Nanobody substitutions at a helical site on S100-A14

The site on protein S100-A14 posed a problem of mixed chemistry. Hydrophobic side chains lay among glutamates, lysines and a histidine, on a helical surface flanked by loops, so a binder had to cover nonpolar patches while accommodating charges of both signs. All structures and outcomes described here were computed, and none was measured.

Target sequence: MGQCRSANAEDAQEFSDVERAIETLIKNFHQYSVEGGKETLTPAELRDLVTQQLPHLMPSNCGLEEKIANLGNCNDTKLEFGSFWELIGEAAKSVKMESPVARS

Starting nanobody (VHH) sequence: QVQLQESGGGLVQPGGSLRLSCAASGFTGSIPLDSWVRQAPGEGREWVSSIFYSDGTPYYADSVKGRFTIARDNVKNTLYLLMDSLKSDDTAVYYCARRDYLYGGRTSWGQGTQVTVSS

Predicted complex (target, then binder):
């Protein structure tokens, strides 16, 4: 039997933890997207998302404004989901040493 | 590749109701986000509503909240938009869209169905 069979209701309803996490990121992108019609975020919208939803992973004193500016290519650039995804990945790599799980 | 086909558009008087359907084929088993988007003559596309696959959470543009309802039948792989209390400003071509995250978030579009609200 093939492992990539056509989806059924059982597969769709049993998202793994990782798949649900991805969908949660998508929901947050969608929630904060206003100017871009749910397709893009402005740099200001991304800043709001990060500030409100990722205060521990991406604290404001870790060069957040510079990271956003580099993604946005200036004031006028709207950011696609792929750019948001890249920011999350880079932040996770950068701030891992500050994790509360790490024993001090 | 997902293919999408809209139906159910038509001419209706203000205050009337319509139900739009969007049949999808070529399901991939990804994490789809299904949406309705409309385009009035001479205007850009306007997002109307979205529904998330896993929990069915609906989202609506402010201009349609309380009047439109998005729903999905996962067995039939069909997306619906129930439109009540229609206004002339709702006149547009309505497209269904599915974004499939397996393919880098690419959006598949239907051909559109015309909704005209006129007395």
């Amino acid at each position: 039997m093939g492992q990539c069979r056509s989806a059924n209701a059982e597969d769709a309803q049993e998202f793994s933890d990782v798949e649900r996490a991805i969908e949660t990121l998508i929901k947050n992108f969608h929630q904060y997207s206003v100017e871009g019609g749910k397709e893009t975020l402005t740099p200001a919208e991304l800043r709001d998302l990060v500030t409100q939803q990722l205060p521990h992973l991406m604290p404001s004193n870790c060069g957040l404004e510079e990271k956003i500016a580099n993604l946005g290519n200036c004031n006028d650039t709207k950011l696609e989901f792929g750019s948001f995804w890249e920011l999350i990945g880079e932040a996770a790599k950068s701030v891992k040493m500050e994790s509360p799980v790490a024993r001090s | 590749q997902v293919q999408l086909q809209e139906s159910g558009g038509g001419l209706v008087q203000p205050g009337g109701s319509l139900r739009l359907s969007c049949a999808a084929s070529g399901f991939t088993g990804s994490i789809p986000l299904d949406s309705w988007v409309r385009q009035a003559p001479g205007e850009g596309r306007e997002w109307v509503s979205s529904i998330f696959y896993s929990d069915g959470t609906p989202y609506y543009a402010d201009s349609v909240k309380g009047r439109f309802t998005i729903a999905r039948d996962n067995v039939k792989n069909t997306l619906y938009l129930l439109m009540d209390s229609l206004k002339s400003d709702d006149t547009a071509v309505y497209y269904c869209a599915r974004r499939d995250y397996l393919y880098g978030g690419r959006t598949s579009w239907g051909q559109g169905t015309q909704v005209t609200v006129s007395s």

Residues were numbered sequentially along each chain, without an antibody numbering scheme. In the starting model, the binder's CDR1 and CDR2 lay against target Phe15 and the helix from Glu19 to His30, while CDR3 reached target Ile26 and Glu39. Each mutant was made from, and compared with, the best design so far, initially the starting nanobody.

1. With Tyr101Lys installed, the nanobody was predicted to be an inferior binder. In CDR3, Tyr101 had rested against target Ile26, and the mutant could not be placed reliably on the target. Exchanging a broad ring for a flexible, charged chain probably left that hydrophobic residue with a poorer partner.

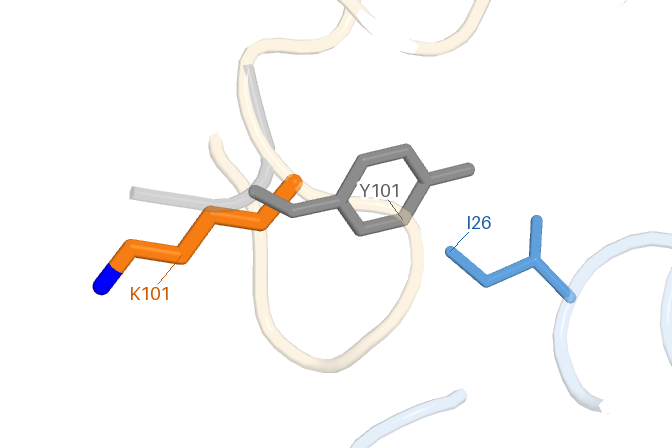
Tyr101Lys near target Ile26, laid onto the earlier design's pose, with the old side chain gray, the new one orange and the target residue blue. Here and below, any dashes link polar atoms that lie close in one sampled model; only those that persist from model to model count as bonds in the text.

2. Asp55Tyr made the binder stick less tightly in the prediction. This CDR2 aspartate had formed a salt bridge with target Lys27, although it also sat near the like charge of target Glu23. No dependable pose emerged for the tyrosine. The salt bridge may have been worth more than relief from the repulsion, or the ring may have been too bulky.

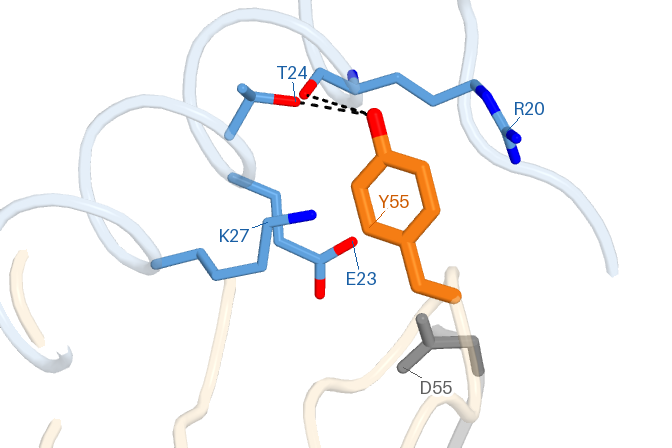
Asp55Tyr with target Arg20, Glu23, Thr24 and Lys27.

3. The predicted change in binding for Phe52Trp with Tyr53Leu was a large decrease. In CDR2, Phe52 had lain across target Glu23, Ile26, Lys27 and His30, while Tyr53 met target Phe15. The mutant's placement was uncertain. A larger ring could have crowded the helix, and leucine gave up an aromatic pairing, but the two effects could not be separated.

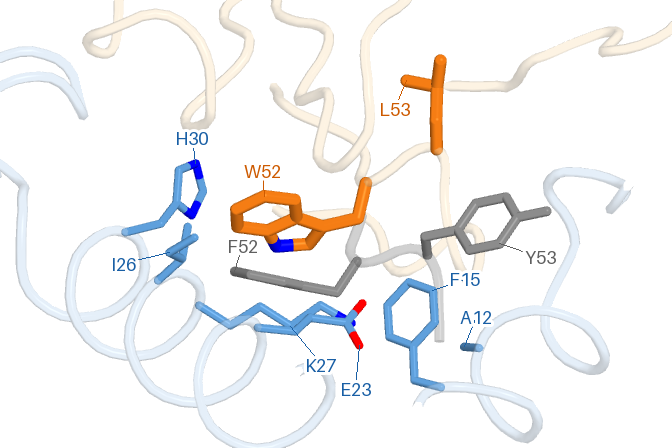
Phe52Trp and Tyr53Leu with target Phe15, Glu23, Ile26, Lys27 and His30.

4. The Ser50Glu mutant was computed to bind less strongly than the best design so far. Ser50, in CDR2, had sat against target His30 and hydrogen-bonded to it. Glutamate can pair with histidine, but no convincing arrangement appeared here, suggesting that a longer, charged side chain fitted poorly where a small hydroxyl had sufficed.

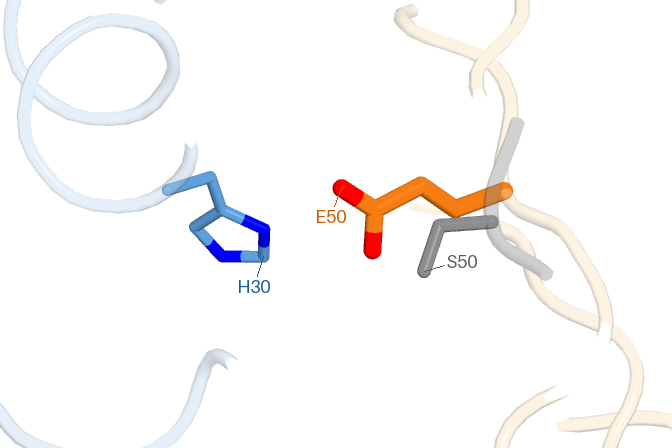
Ser50Glu beside target His30.

5. Carrying Ser50Leu and Phe52Gln, the nanobody was expected to be a far poorer binder. These substitutions removed both the hydroxyl that bonded to target His30 and the ring that covered the adjoining helix. The model did not settle on a pose, and either loss, or both, could have been responsible.

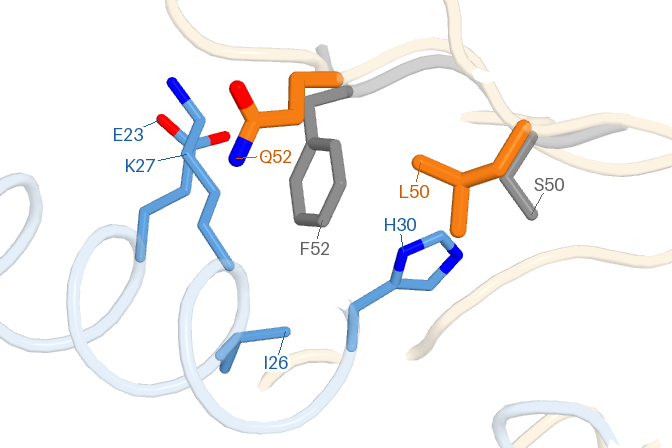
Ser50Leu and Phe52Gln laid onto the earlier design's pose, with target Glu23, Ile26, Lys27 and His30.

6. Together, Phe52Asp and Arg99Ser greatly loosened the binder's predicted hold. The first put a carboxylate where a ring had contacted target Glu23 and Ile26, and the second removed a CDR3 salt bridge to target Glu39. Repulsion, lost packing and lost charge pairing were all plausible causes, with no trustworthy structure to distinguish them.

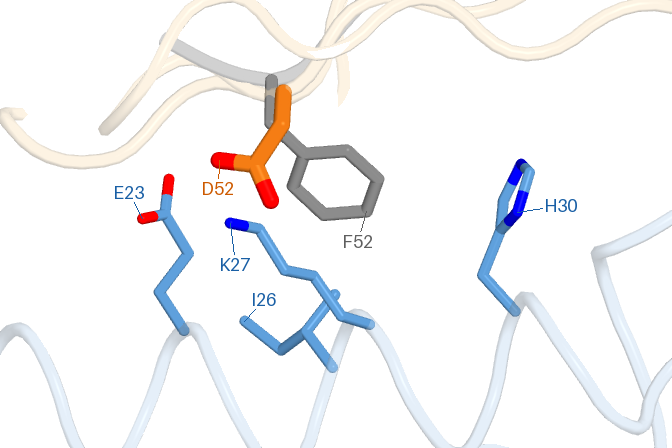
Phe52Asp laid onto the earlier design's pose, with target Glu23, Ile26, Lys27 and His30.

7. For Tyr53His with Tyr59Lys, the computed effect was a steep fall in binding. The two CDR2 tyrosines had leaned on target Phe15 and His30, respectively. A smaller, more polar ring and a charged chain may have matched those surfaces poorly, but their contacts could not be established, and neither substitution was tested alone.

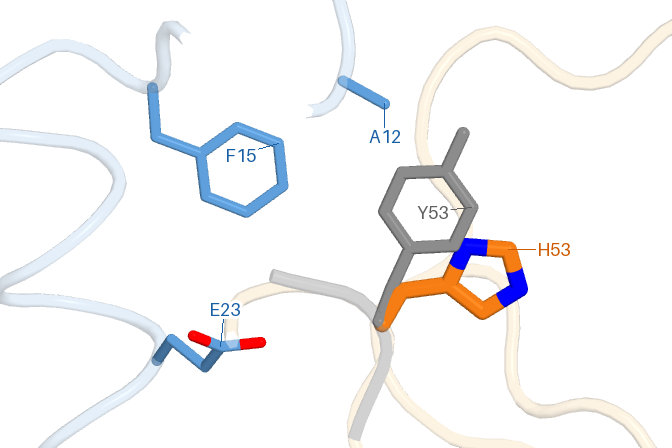
Tyr53His laid onto the earlier design's pose, with target Ala12, Phe15 and Glu23.

8. The Tyr101Arg mutant was predicted to bind more weakly than the best design so far. Arginine has a flat end group that can sometimes stand in for a ring, yet like lysine it yielded no reliable pose. Both results suggested that the surface around target Ile26 suited an uncharged aromatic residue better than a cation.

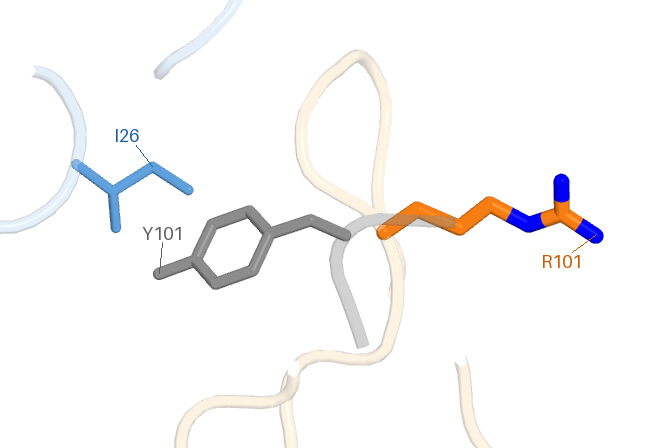
Tyr101Arg beside target Ile26.

9. With Ser30Tyr and Ser54Arg installed, the nanobody was modelled as a roughly equivalent binder. CDR1 position 30 only grazed target Phe15 with either side chain. In CDR2, Ser54 had contacted target Phe15 and hydrogen-bonded to Glu23, whereas Arg54 formed a salt bridge with that glutamate and spread over target Ala12, Phe15 and Arg20. However, binder Phe52 lost its packing against target Glu23, as did binder Tyr53 against target Phe15. Gains and losses may have cancelled, and neither substitution was kept.

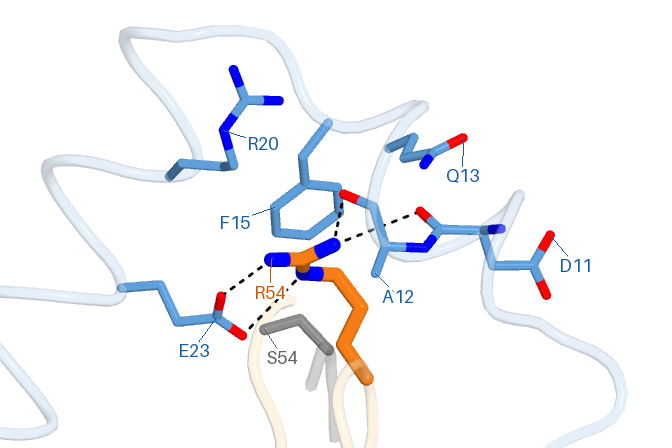
Ser54Arg with target Ala12, Phe15, Arg20 and Glu23, the old binder laid onto the new pose.

10. Ser30Thr with Tyr59Val made the binder stick more tightly in the prediction. Thr30 skimmed target Phe15 just as serine had, and Val59 kept little of the tyrosine's contact with target His30. The gains appeared elsewhere: binder Tyr53 made a backbone hydrogen bond with target Glu23, and binder Tyr101 reached target Phe29. The nanobody may have seated itself differently, although neither substitution could be credited alone. Both were carried forward in the new best design so far.

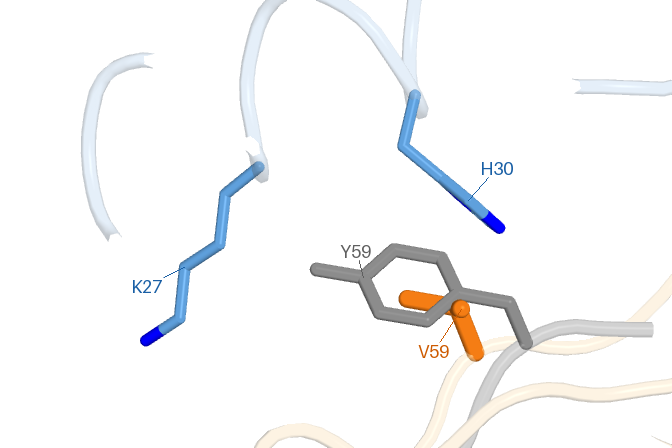
Tyr59Val with target Lys27 and His30.

11. The predicted change for Val59Tyr with Arg99Glu was a large decrease in binding. Tyrosine returned to the position near target His30, and the binder's salt-bridge partner for target Glu39 became a like charge. No clear pose resulted. Repulsion was a reasonable suspect, since the starting design had accommodated Tyr59, but the reversion could also have contributed.

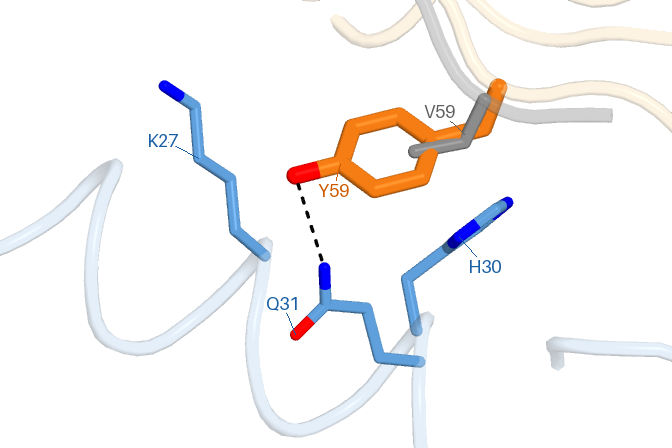
Val59Tyr with target Lys27, His30 and Gln31.

12. The mutant combining Ser54Tyr and Thr57Glu was computed to bind less strongly than the best design so far. Binder Tyr54 retained contact with target Phe15 and the backbone hydrogen bond with target Glu23, but exchanged serine's other bond to Glu23 for one to target Arg20. Also in CDR2, Glu57 formed a salt bridge with target Lys27, which threonine had scarcely reached. These contacts looked favorable overall and did not readily explain the decline.

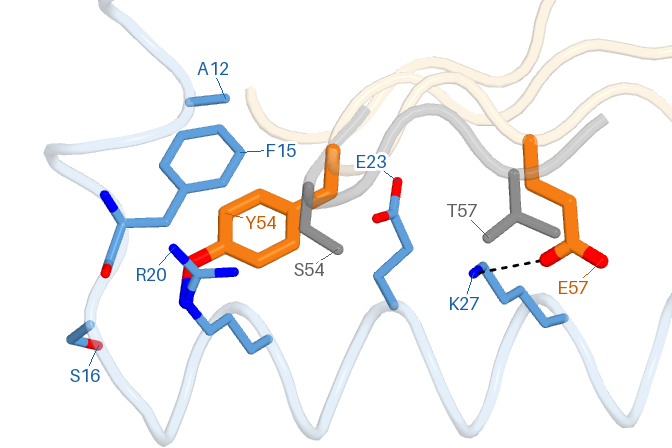
Ser54Tyr and Thr57Glu with target Phe15, Arg20, Glu23 and Lys27.

13. With Gly29Lys and Ile31Asn in CDR1, the nanobody was predicted to be a much inferior binder. Gly29 had made no lasting target contact, but Ile31 had nestled among target Phe15, Glu19, Ile22 and Glu23. The mutant had no well-defined placement. Polar asparagine probably suited that patch poorly, although replacing glycine could also have altered the loop's shape.

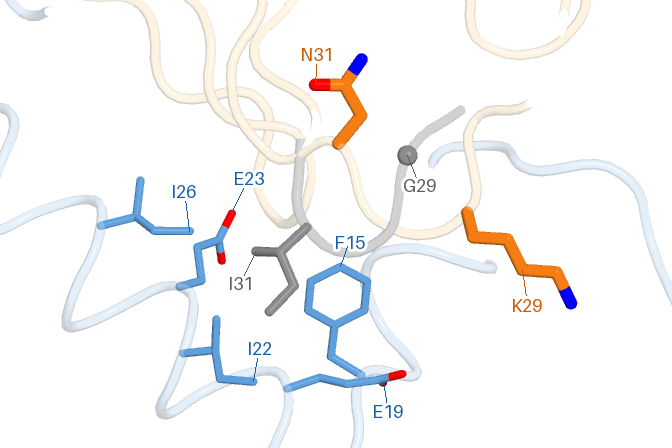
Gly29Lys and Ile31Asn with target Phe15, Glu19, Ile22, Glu23 and Ile26.

14. Leu33Trp and Thr57Ile left the binder with a far looser modelled grip. Leu33, in CDR1, had pressed against target His30, while Thr57 only brushed target Lys27. Tryptophan may have been too large beside the histidine, but the new contacts were unresolved, and a cost from isoleucine could not be excluded.

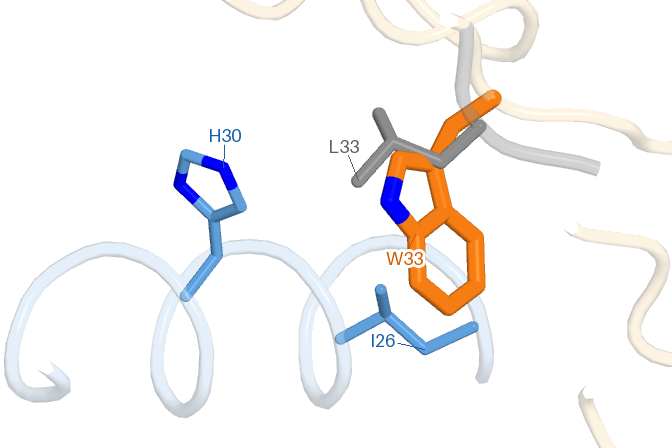
Leu33Trp laid onto the earlier design's pose, with target Ile26 and His30.

15. For Leu33Pro with Phe52Trp, computed binding dropped sharply. Both original residues had touched target His30, and the mutant gave no credible pose. Proline could have distorted CDR1, and tryptophan could have overfilled the space against the helix. As in mutant 3, the accompanying substitution obscured the tryptophan's own effect.

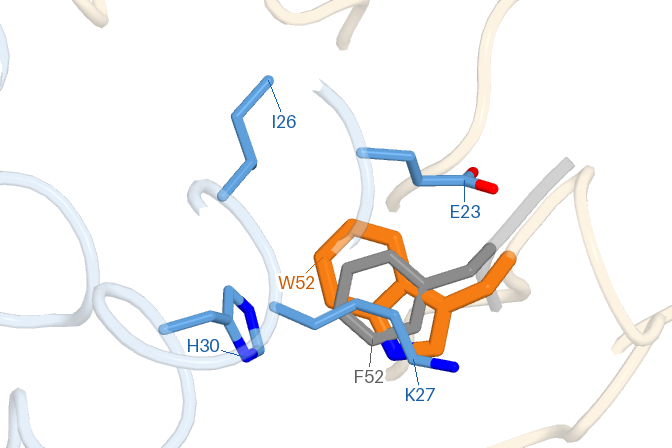
Phe52Trp with target Glu23, Ile26, Lys27 and His30.

16. The Phe52Leu mutant was predicted to bind far less strongly than the best design so far. This substitution isolated the ring that had spanned target Glu23, Ile26, Lys27 and His30. Leucine preserved hydrophobic character, yet the binder could no longer be positioned with confidence. The likely requirement was phenylalanine's flat shape, which can lie against both a histidine ring and the nonpolar stems of charged residues.

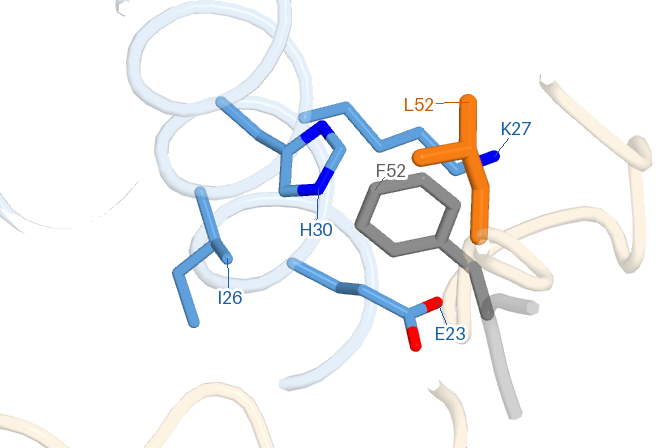
Phe52Leu laid onto the earlier design's pose, with target Glu23, Ile26, Lys27 and His30.

17. With Arg99Gln installed, the nanobody was expected to be a poorer binder. Arginine had lain against target Glu39 and formed a salt bridge with it, whereas the shorter, neutral glutamine found no consistent partner. Binder Phe52 also lost its packing against target Glu23. The result suggested that arginine's charge and reach were useful at this target loop.

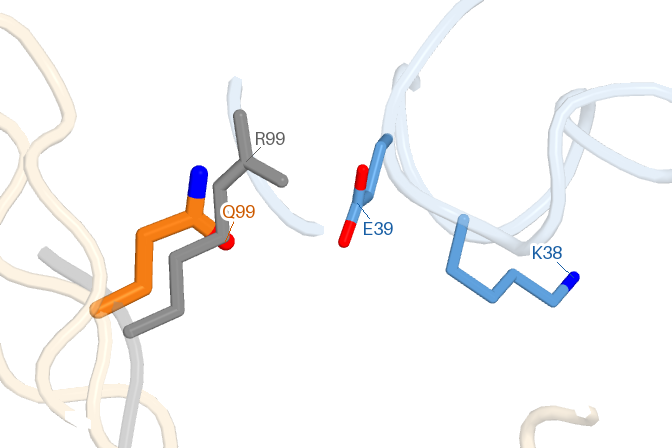
Arg99Gln with target Lys38 and Glu39.

18. Phe52Trp with Tyr53Leu, now in the design containing Thr30 and Val59, made predicted binding much weaker. Here binder Phe52 had covered the same stretch of helix, while Tyr53 had contacted target Asp11 and Phe15 and made a backbone hydrogen bond with target Glu23. The pose was again indeterminate, so the retained substitutions had apparently not made this pair any easier to accommodate.

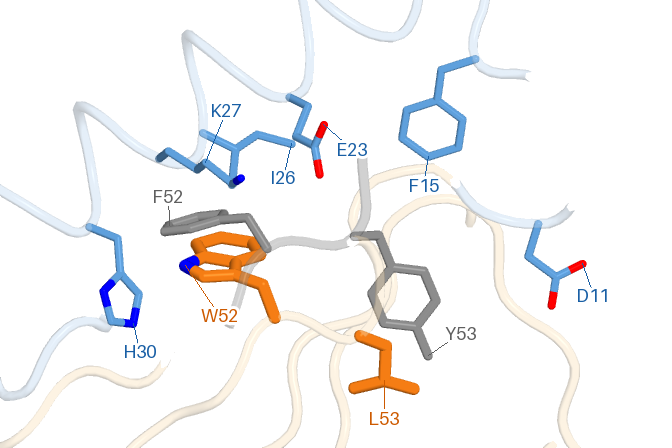
Phe52Trp and Tyr53Leu with target Asp11, Phe15, Glu23, Ile26, Lys27 and His30.

19. The predicted change in binding for Leu33Val was an increase. Leucine had packed against target His30, whereas the shorter valine made only glancing contact with target Ile26 and His30. Binder Phe52 also lost its packing against target Glu23, so the contacts alone did not explain the gain. Less bulk may have eased the fit against the helix, which would be consistent with the result for the pair containing Leu33Trp. Val33 was kept.

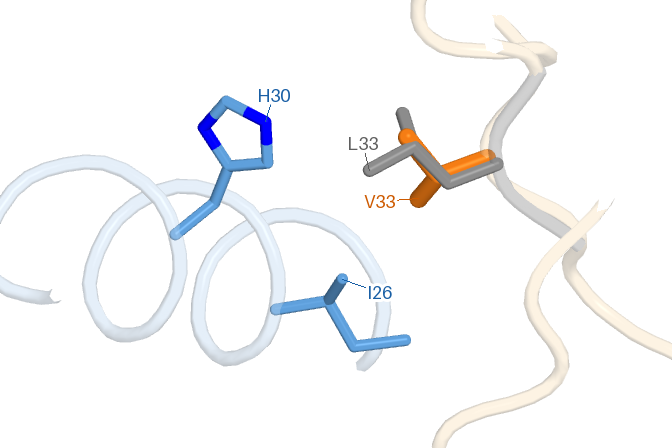
Leu33Val with target Ile26 and His30, the old binder laid onto the new pose.

Mutant 19 was the best design overall, differing from the start by Ser30Thr, Leu33Val and Tyr59Val. It was predicted to bind far better than the starting nanobody, with moderate confidence in the modelled interface.

Final sequence: QVQLQESGGGLVQPGGSLRLSCAASGFTGTIPVDSWVRQAPGEGREWVSSIFYSDGTPVYADSVKGRFTIARDNVKNTLYLLMDSLKSDDTAVYYCARRDYLYGGRTSWGQGTQVTVSS

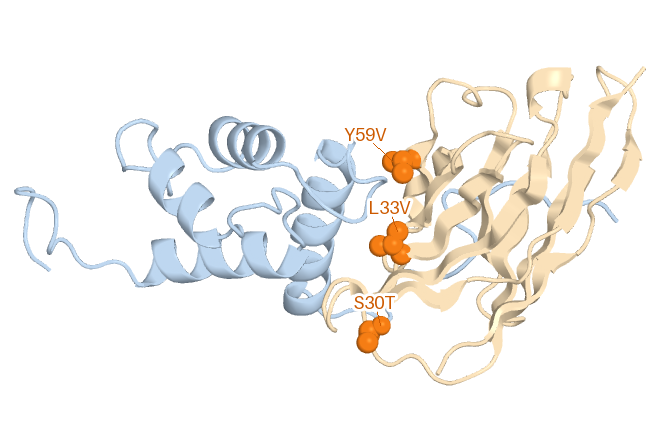
The whole final complex, with the target pale blue, the binder pale orange and the side chains that differ from the start as orange spheres.

The predictions favored a binder with closely fitted aromatic and aliphatic side chains. The clearest preference was for phenylalanine at binder position 52, which in the final model lay against target Lys27 and His30. Tyrosine was preferred to a cation at position 101, where it contacted target Ile26, Phe29 and Phe81 and hydrogen-bonded to the backbone of target Lys38. Binder Ile31 covered the patch around target Phe15 and Ile22, and binder Tyr53 also met Phe15, though both were changed only in pairs. The binder's framework Trp47, against target His30 and Lys38, and its CDR3 Leu102, against target Ile22 and Phe81, were never varied.

Around this packing, the predictions favored a small hydroxyl at binder position 50 for target His30, an acid at 55 for target Lys27 and arginine at 99 for target Glu39. Binder Ser54 supplied hydrogen bonds to target Glu23, with arginine tolerated there in one pair. Compact valines suited binder positions 33 and 59 near target His30, the latter assessed only alongside Thr30. The modelled results argued against replacing Phe52, even with another hydrophobic residue, against removing either salt bridge, and against adding bulk or charge around the target histidine. They also gave reason to avoid judging a substitution by added contacts alone, since both predicted improvements included a smaller side chain that itself touched the target less.